An isoleucine on a helix of the target, an XRE-family-like helix-turn-helix protein from Vibrio, sat between the two helices of a 70-residue minibinder. All structures and effects on binding described here came from computation, not experiment.

Target sequence: MFALYLKQLRTEKGLTQRGLCTVLNLADKDFASIDSVTVSRWERGSTEPHITKAIKVLRVLTQDLRPFLSMIPTREQDDVISKLSYEKFESAVAGIRSASYVHTEAFHNDLIVEKTIDLQQDKNALQNIKNFIQTSKSGYPGLINLDFENLYRNKKLLLKLYINPNRNEFVGHNLAMLFNAQELAIELTTPHKTLPFYKAKGYSNKDPLAICSLSRFAANQQAFDRIHSDFVNYVASHSNIHFYYHYLHNEILLDYMVEIGAEKVGFDTPDKHGKIKIGKETFRNCLLKINTENILSRPEIIRLLKKKPKAEP

Starting binder: SEEIARLEAEFQDLQQQVLALARKLLDLEDKGMESPEDIEEYNRLMIEFKATKKRRREVFERLYQAKKRA

Computed backbone of the complex, before any changes:
Amino acid sequence: MFALYLKQLRTEKGLTQRGLCTVLNLADKDFASIDSVTVSRWERGSTEPHITKAIKVLRVLTQDLRPFLSMIPTREQDDVISKLSYEKFESAVAGIRSASYVHTEAFHNDLIVEKTIDLQQDKNALQNIKNFIQTSKSGYPGLINLDFENLYRNKKLLLKLYINPNRNEFVGHNLAMLFNAQELAIELTTPHKTLPFYKAKGYSNKDPLAICSLSRFAANQQAFDRIHSDFVNYVASHSNIHFYYHYLHNEILLDYMVEIGAEKVGFDTPDKHGKIKIGKETFRNCLLKINTENILSRPEIIRLLKKKPKAEP
Amino acid sequence: SEEIARLEAEFQDLQQQVLALARKLLDLEDKGMESPEDIEEYNRLMIEFKATKKRRREVFERLYQAKKRA
Repeated sequence: MFALYLKQLRTEKGLTQRGLCTVLNLADKDFASIDSVTVSRWERGSTEPHITKAIKVLRVLTQDLRPFLSMIPTREQDDVISKLSYEKFESAVAGIRSASYVHTEAFHNDLIVEKTIDLQQDKNALQNIKNFIQTSKSGYPGLINLDFENLYRNKKLLLKLYINPNRNEFVGHNLAMLFNAQELAIELTTPHKTLPFYKAKGYSNKDPLAICSLSRFAANQQAFDRIHSDFVNYVASHSNIHFYYHYLHNEILLDYMVEIGAEKVGFDTPDKHGKIKIGKETFRNCLLKINTENILSRPEIIRLLKKKPKAEP
Repeated sequence: SEEIARLEAEFQDLQQQVLALARKLLDLEDKGMESPEDIEEYNRLMIEFKATKKRRREVFERLYQAKKRA
């Protein structure tokens, strides 16, 4: 699987095995000691790197890992992400945080689809997102004050809407930004700094990027699955996105993220009513950072790539 | 069209009520609800919030059906 795909990508790029070694040595300091013997053993299948290293190697050669990831077997039990989040649709707190959205349980069979925003026609969707941010305790200081329309026009804002087209009803959103990975890491070591929102940029394959999740809502399980499938597909097809940042207030999701390799890189001032425990202190929010190869290597995440939107018969 | 306009106005009024109740509930959560008075007010507001959301959903459904017929 890895052996054959690596050889295919190398030959498509016109590289010898020694040429591939040179490309890898220059691409990442973690690959500085890879030699032609190692590449030969990989391509013969006599040795195989751990899946996260395999993903990092392949990302040097391609922007789109989905062909490789789709070959990795997954099982139904790998649907833990969807099940982990199911309870949040039914809780009273979820109802308060999503107060701006009107959704109808009676149409759970309708197919939910992604919609590209039309800035003239979809003003109510933008108002719903702004109201959601106000009631959700999303955590990023200054987020509500952003000019979303201007940021979107300038390709500085990744914005996805999700609708029930049979009712023309908005049932979710996903809001994110891309940053230069090194610049963002430096900005976040400075105390009292918020995200440098106006340094957000469009996708490019020059310098490593980080993606920051700003706001995400799903009215039901189908919307949740669709939003997360779309997000994982985006990361899997954009190899230059090396890091994912997420600002969390949910301890269960935080514990999961840390288990799969996330690092805690920021938090609010201590608050005795917070649910996130660090030492003897509690906090309401924690900023997590994770390498995207860690995300893409998880069977439960790879299963999201394979999910197709469907309505019940 | 007078029915649609009336339903839209009723929906917007309920929407503002729901958002106002949500803000009050969040303010109480931010305080930590340490006193019995705060807990009692939270529970009262939650009942009103749920009832108002239900009314909003009913008006939204009637508005959707009215627009569909037009």

That isoleucine, Ile96, shared its helix with Ala99 and Ser100, and a loop containing Val102, His103 and Thr104 followed. Below, residues numbered up to 70 belong to the binder and higher numbers to the target. The starting design served as the first lead.

## Candidate 1

Leucine was put in place of Phe11, which rested on Val102, and phenylalanine in place of Met46, which rested on Ile96. Predicted binding was essentially unchanged, and the lead stood. Leu11 kept no steady contact, while Phe46 reached Ala92 as well as Ile96, so loss and gain may have cancelled.

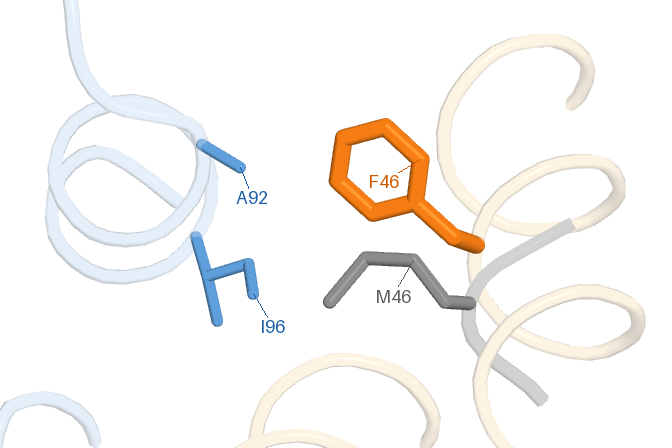
Phenylalanine in place of Met46 near target Ala92 and Ile96, with the old side chain gray, the new one orange and target residues blue. Dashes in these pictures mark polar contacts in a single prediction; the discussion ignores those that don't recur across predictions.

## Candidate 2

This candidate had lysine in place of Arg23, aspartate in place of Glu29 and alanine in place of Arg57. The originals only grazed the target: Arg23 at Gln134, Glu29 at Val93 and Ile96, and Arg57 at His103. Predicted binding held level, and nothing was kept. Only Ala57 still brushed the target, at Val102, suggesting that these peripheral contacts contributed little.

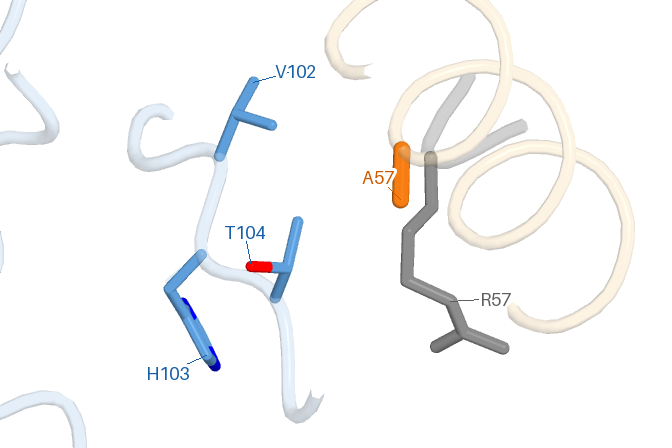
Alanine in place of Arg57, with target Val102, His103 and Thr104.

## Candidate 3

Leucine went in place of Ala22, which lightly touched Ile96, Ala99 and Thr135, and methionine in place of Arg56, which lay against Val102 and hydrogen-bonded to the backbone of Ala99 and Tyr101. Predicted binding was far weaker, and both were dropped. No reliable bound arrangement emerged. Methionine cannot donate arginine's hydrogen bonds, though crowding by leucine was also possible.

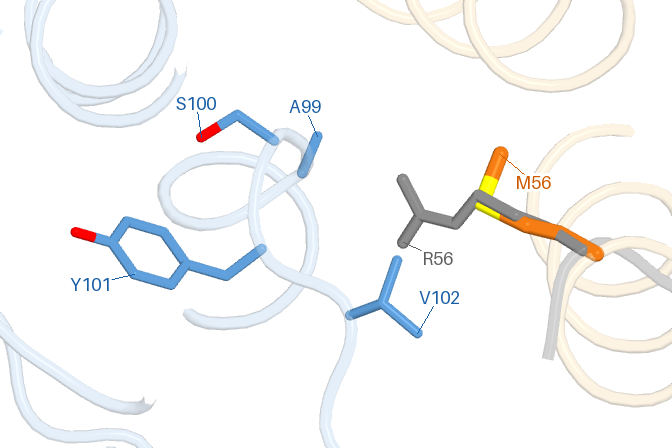
Methionine in place of Arg56, overlaid on the earlier pose, with target Ala99 through Val102.

## Candidate 4

The mutations were serine in place of Lys31, tyrosine in place of Phe60 and glutamine in place of Tyr64. Lys31 skimmed His273, Phe60 contacted Val102 and Glu169, and Tyr64 lay on Arg167 while hydrogen-bonding to the Asn166 backbone. With predicted binding about the same, the lead remained. Ser31 still skimmed His273, Tyr60 covered Val102 and His103, and Gln64 merely brushed Asn168. Glu61 lost its salt bridge to Arg167, so the contacts around that arginine appeared dispensable.

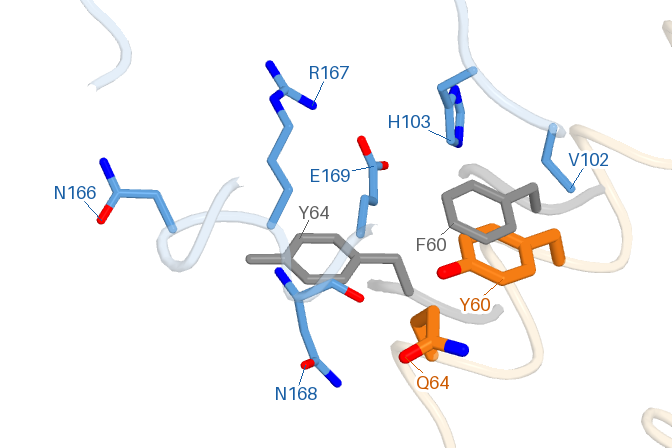
Tyrosine in place of Phe60 and glutamine in place of Tyr64, with target Val102, His103 and Asn166 through Glu169.

## Candidate 5

Leucine in place of Gln15 was combined with asparagine in place of Glu34 and phenylalanine in place of Arg56. Gln15 hydrogen-bonded to the Ser100 backbone and Arg56 to the backbone nearby; Glu34 had no steady partner. Predicted binding weakened, and the set was discarded. Leu15 grazed Ser100 and Asn131, and Phe56 kept only the packing on Val102. Leaving backbone carbonyls without donors was a plausible cost.

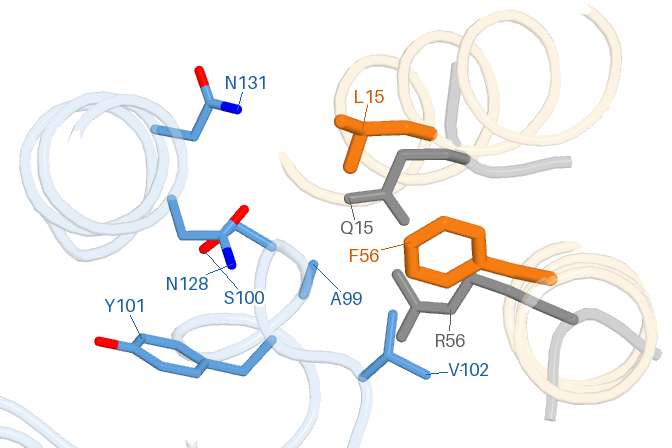
Phenylalanine in place of Arg56 and leucine in place of Gln15, with target Ala99 through Val102, Asn128 and Asn131.

## Candidate 6

Here isoleucine stood in place of Val18, which packed against Ala99, glutamine in place of Ala22, near Ile96, and aspartate in place of Arg23, near Gln134. The result was weaker predicted binding, and none was retained. Gln22 hydrogen-bonded to Thr135 and the backbone of Ile96 and Arg97, but Ile18 and Leu19 loosened from Ala99, and Asp23 only grazed Thr135. The new bonds may not have repaid the cost of burying an amide.

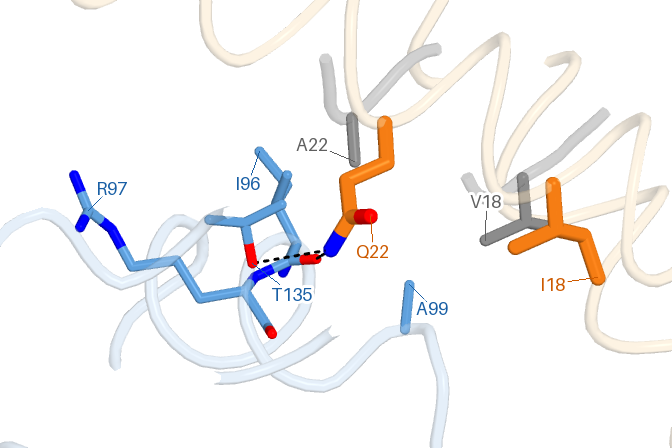
Glutamine in place of Ala22 and isoleucine in place of Val18, with target Ile96, Arg97, Ala99 and Thr135.

## Candidate 7

Isoleucine was tried in place of Ala22, with aspartate in place of Glu29 and glutamine in place of Tyr64. Ala22 and Glu29 both grazed Ile96, and Tyr64 engaged Asn166 and Arg167. Predicted binding was stronger, and this became the current lead. Ile22 nestled against Ile96, Ala99, Ser100 and Thr135, while Asp29 and Gln64 made only glancing contact. Phe11 and Arg56 shifted onto His103, and Val18 and Leu19 eased off Ala99. Nonpolar filling at position 22 was the likeliest cause, since the other mutations had appeared in neutral candidates, but it was not isolated.

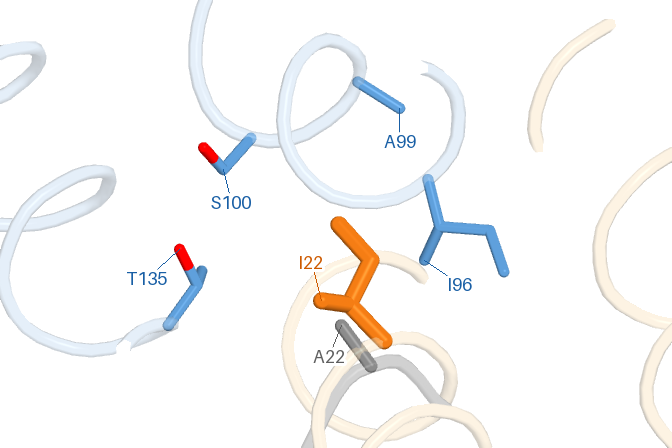
Isoleucine in place of Ala22, with target Ile96, Ala99, Ser100 and Thr135.

## Candidate 8

Asparagine went in place of Gln15, tryptophan in place of Tyr42 and tyrosine in place of Phe60. Gln15 bonded to the Ser100 backbone, Tyr42 just reached Ile96, and Phe60 now lay on His103 and Thr104. Stronger predicted binding made this the current lead. Trp42 and Met46 both pressed on Ile96, Tyr60 kept the loop contacts, and Asn15 gave up the hydrogen bond. Fuller burial of Ile96 may have outweighed that loss.

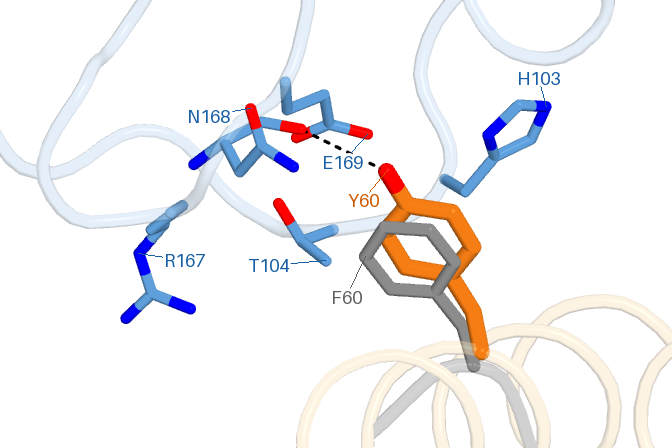
Tyrosine in place of Phe60, with target His103, Thr104 and Arg167 through Glu169.

## Candidate 9

This candidate carried valine in place of Ile22, lysine in place of Arg56 and tryptophan in place of Tyr60. Ile22 contacted Ile96, Ala99, Ser100 and Thr135; Arg56 bonded to the Ala99 and Val102 backbone; Tyr60 covered His103 and Thr104. Predicted binding was much weaker, so the lead stayed. Val22 lost Ala99 and Ser100, Lys56 bonded only to Ala99, and Trp60 moved to Val102. Each change, though conservative, could have loosened the fit.

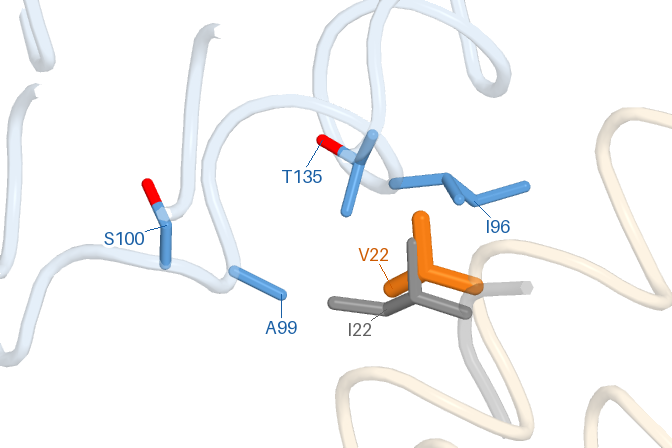
Valine in place of Ile22, with target Ile96, Ala99, Ser100 and Thr135.

## Candidate 10

Tyrosine in place of Phe49 came with leucine in place of Arg57 and serine in place of Tyr60. Phe49 rested on Ile96 and Ala99, Arg57 touched Thr104 and paired with Glu105, and Tyr60 lay on the loop. Far weaker predicted binding ruled the set out. Tyr49 kept its partners, Leu57 retained only Thr104, and Ser60 lost contact. The missing ring may have mattered, as may a hydroxyl added beside nonpolar residues.

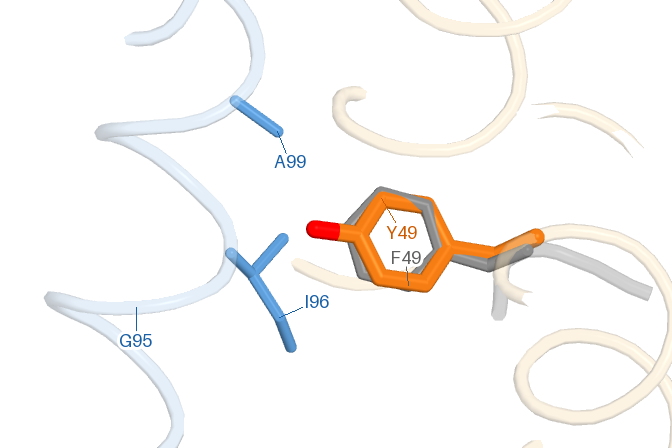
Tyrosine in place of Phe49, with target Gly95, Ile96 and Ala99.

## Candidate 11

Glutamate was put in place of Asp30, and tyrosine in place of both Arg56 and Lys68. Asp30 formed a salt bridge with Arg284 and bonded through its backbone to His273, Arg56 held the target backbone, and Lys68 had no steady partner. Predicted binding weakened sharply, and the mutations were dropped. The complex could not be modelled with confidence, leaving the loss of Arg56 a suspected cause only.

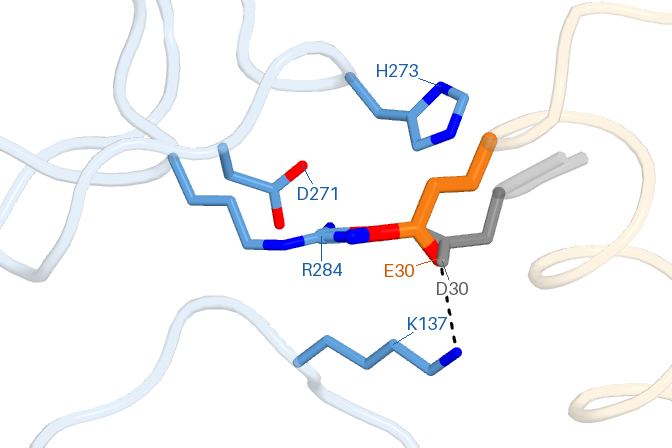
Glutamate in place of Asp30, with target Lys137, Asp271, His273 and Arg284.

## Candidate 12

The changes were alanine in place of Val18, arginine in place of Lys31 and serine in place of Met46. Val18 brushed Ala99, Lys31 brushed His273, and Met46 packed against Ile96. The current lead survived, as predicted binding was far weaker. Arg31 settled on His273, but Ala18 and Ser46 lost contact, and Leu19 and Ile22 left Ser100. Smaller side chains probably left the target helix poorly covered.

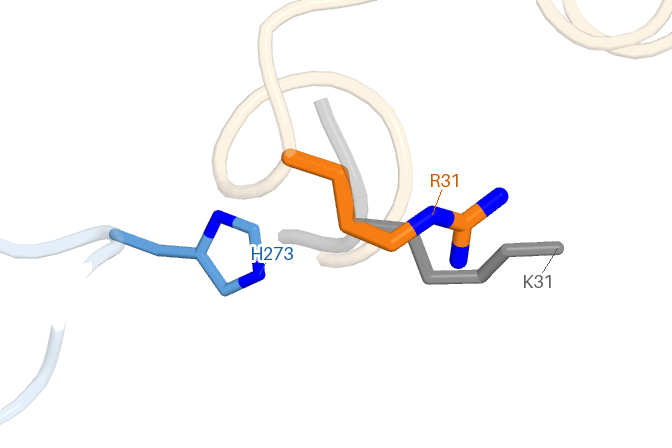
Arginine in place of Lys31, with target His273.

## Candidate 13

Isoleucine went in place of Leu26, which contacted Ile96, Arg97 and Thr135, and phenylalanine in place of Arg56, the backbone donor. Predicted binding was much weaker, and neither was kept. Ile26 retained only Arg97, Phe56 lay on Val102 without hydrogen bonds, and Tyr60 left Thr104. A new bond from Asn15 to Asn131 apparently could not offset these losses.

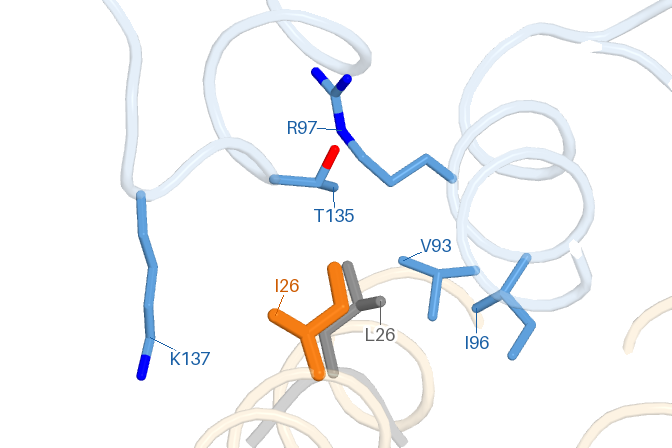
Isoleucine in place of Leu26, with target Val93, Ile96, Arg97, Thr135 and Lys137.

## Candidate 14

Methionine stood in place of Leu25, threonine in place of Gly32 and glutamate in place of Tyr60. Their predecessors met Ile96, His273 (lightly), and His103 with Thr104, respectively. Far weaker predicted binding left the lead unchanged. Met25 stayed on Ile96, Thr32 lost contact, Glu60 shifted to Val102, and Leu26 came off Ile96 and Thr135. A carboxylate probably substituted poorly for the ring, though threonine may also have strained the binder's loop.

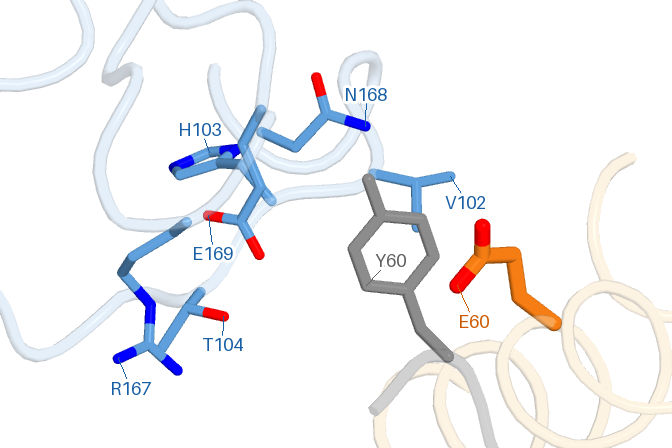
Glutamate in place of Tyr60, with target Val102 through Thr104 and Arg167 through Glu169.

## Candidate 15

Alanine was put in place of both Arg57, which touched Thr104 and paired with Glu105, and Val59, which had no steady contact. Predicted binding strengthened, and both were carried forward. Ala57 only brushed His103 and Thr104, and Ala59 stayed clear of the target. The contacts did not explain the gain; alanine's preference for helices may have contributed.

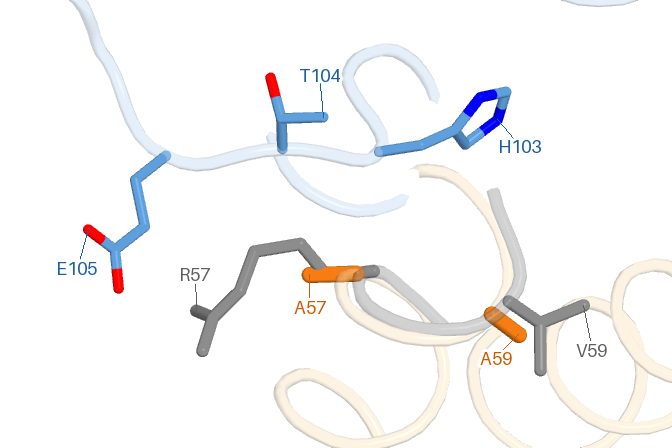
Alanine in place of Arg57 and Val59, with target His103, Thr104 and Glu105.

## The resulting design

Candidate 15 was the best overall, with a confidently modelled interface and far stronger predicted binding than the start. It had acquired Asn15, Ile22, Asp29, Trp42, Ala57, Ala59, Tyr60 and Gln64.

Final binder: SEEIARLEAEFQDLNQQVLALIRKLLDLDDKGMESPEDIEEWNRLMIEFKATKKRRAEAYERLQQAKKRA

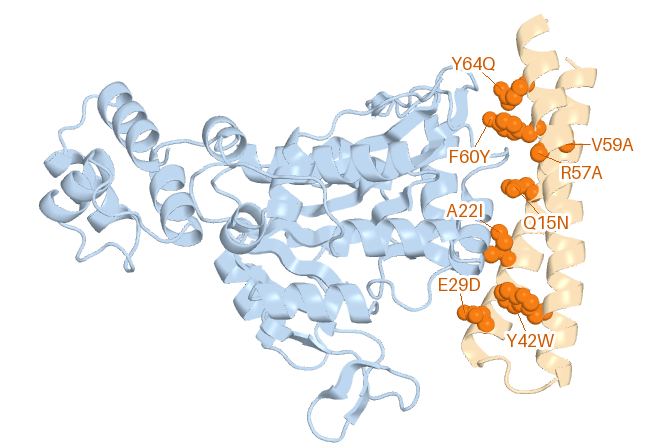
The final complex, with the target pale blue, the binder pale orange and side chains differing from the start as orange spheres.

## What the predictions favored

The predictions favored enclosing target Ile96 and neighboring Ala99 in nonpolar side chains, supplied by binder Ile22, Leu25, Leu26, Trp42, Met46 and Phe49. At the adjoining loop, they favored Arg56, donating hydrogen bonds to the target backbone, and a tyrosine or phenylalanine at position 60, lying on His103 and Thr104. Salt bridges from Asp27 to Lys137, Asp30 to Arg284 and Glu61 to Arg167 lined the rim, although the last appeared dispensable, as did Arg57.

Predicted binding was weaker in every candidate that replaced Arg56, and in those with leucine, glutamine or valine at 22, isoleucine at 26, serine at 46, tyrosine at 49, or serine, glutamate or tryptophan at 60. These were the changes to avoid, with the caution that none was tested alone.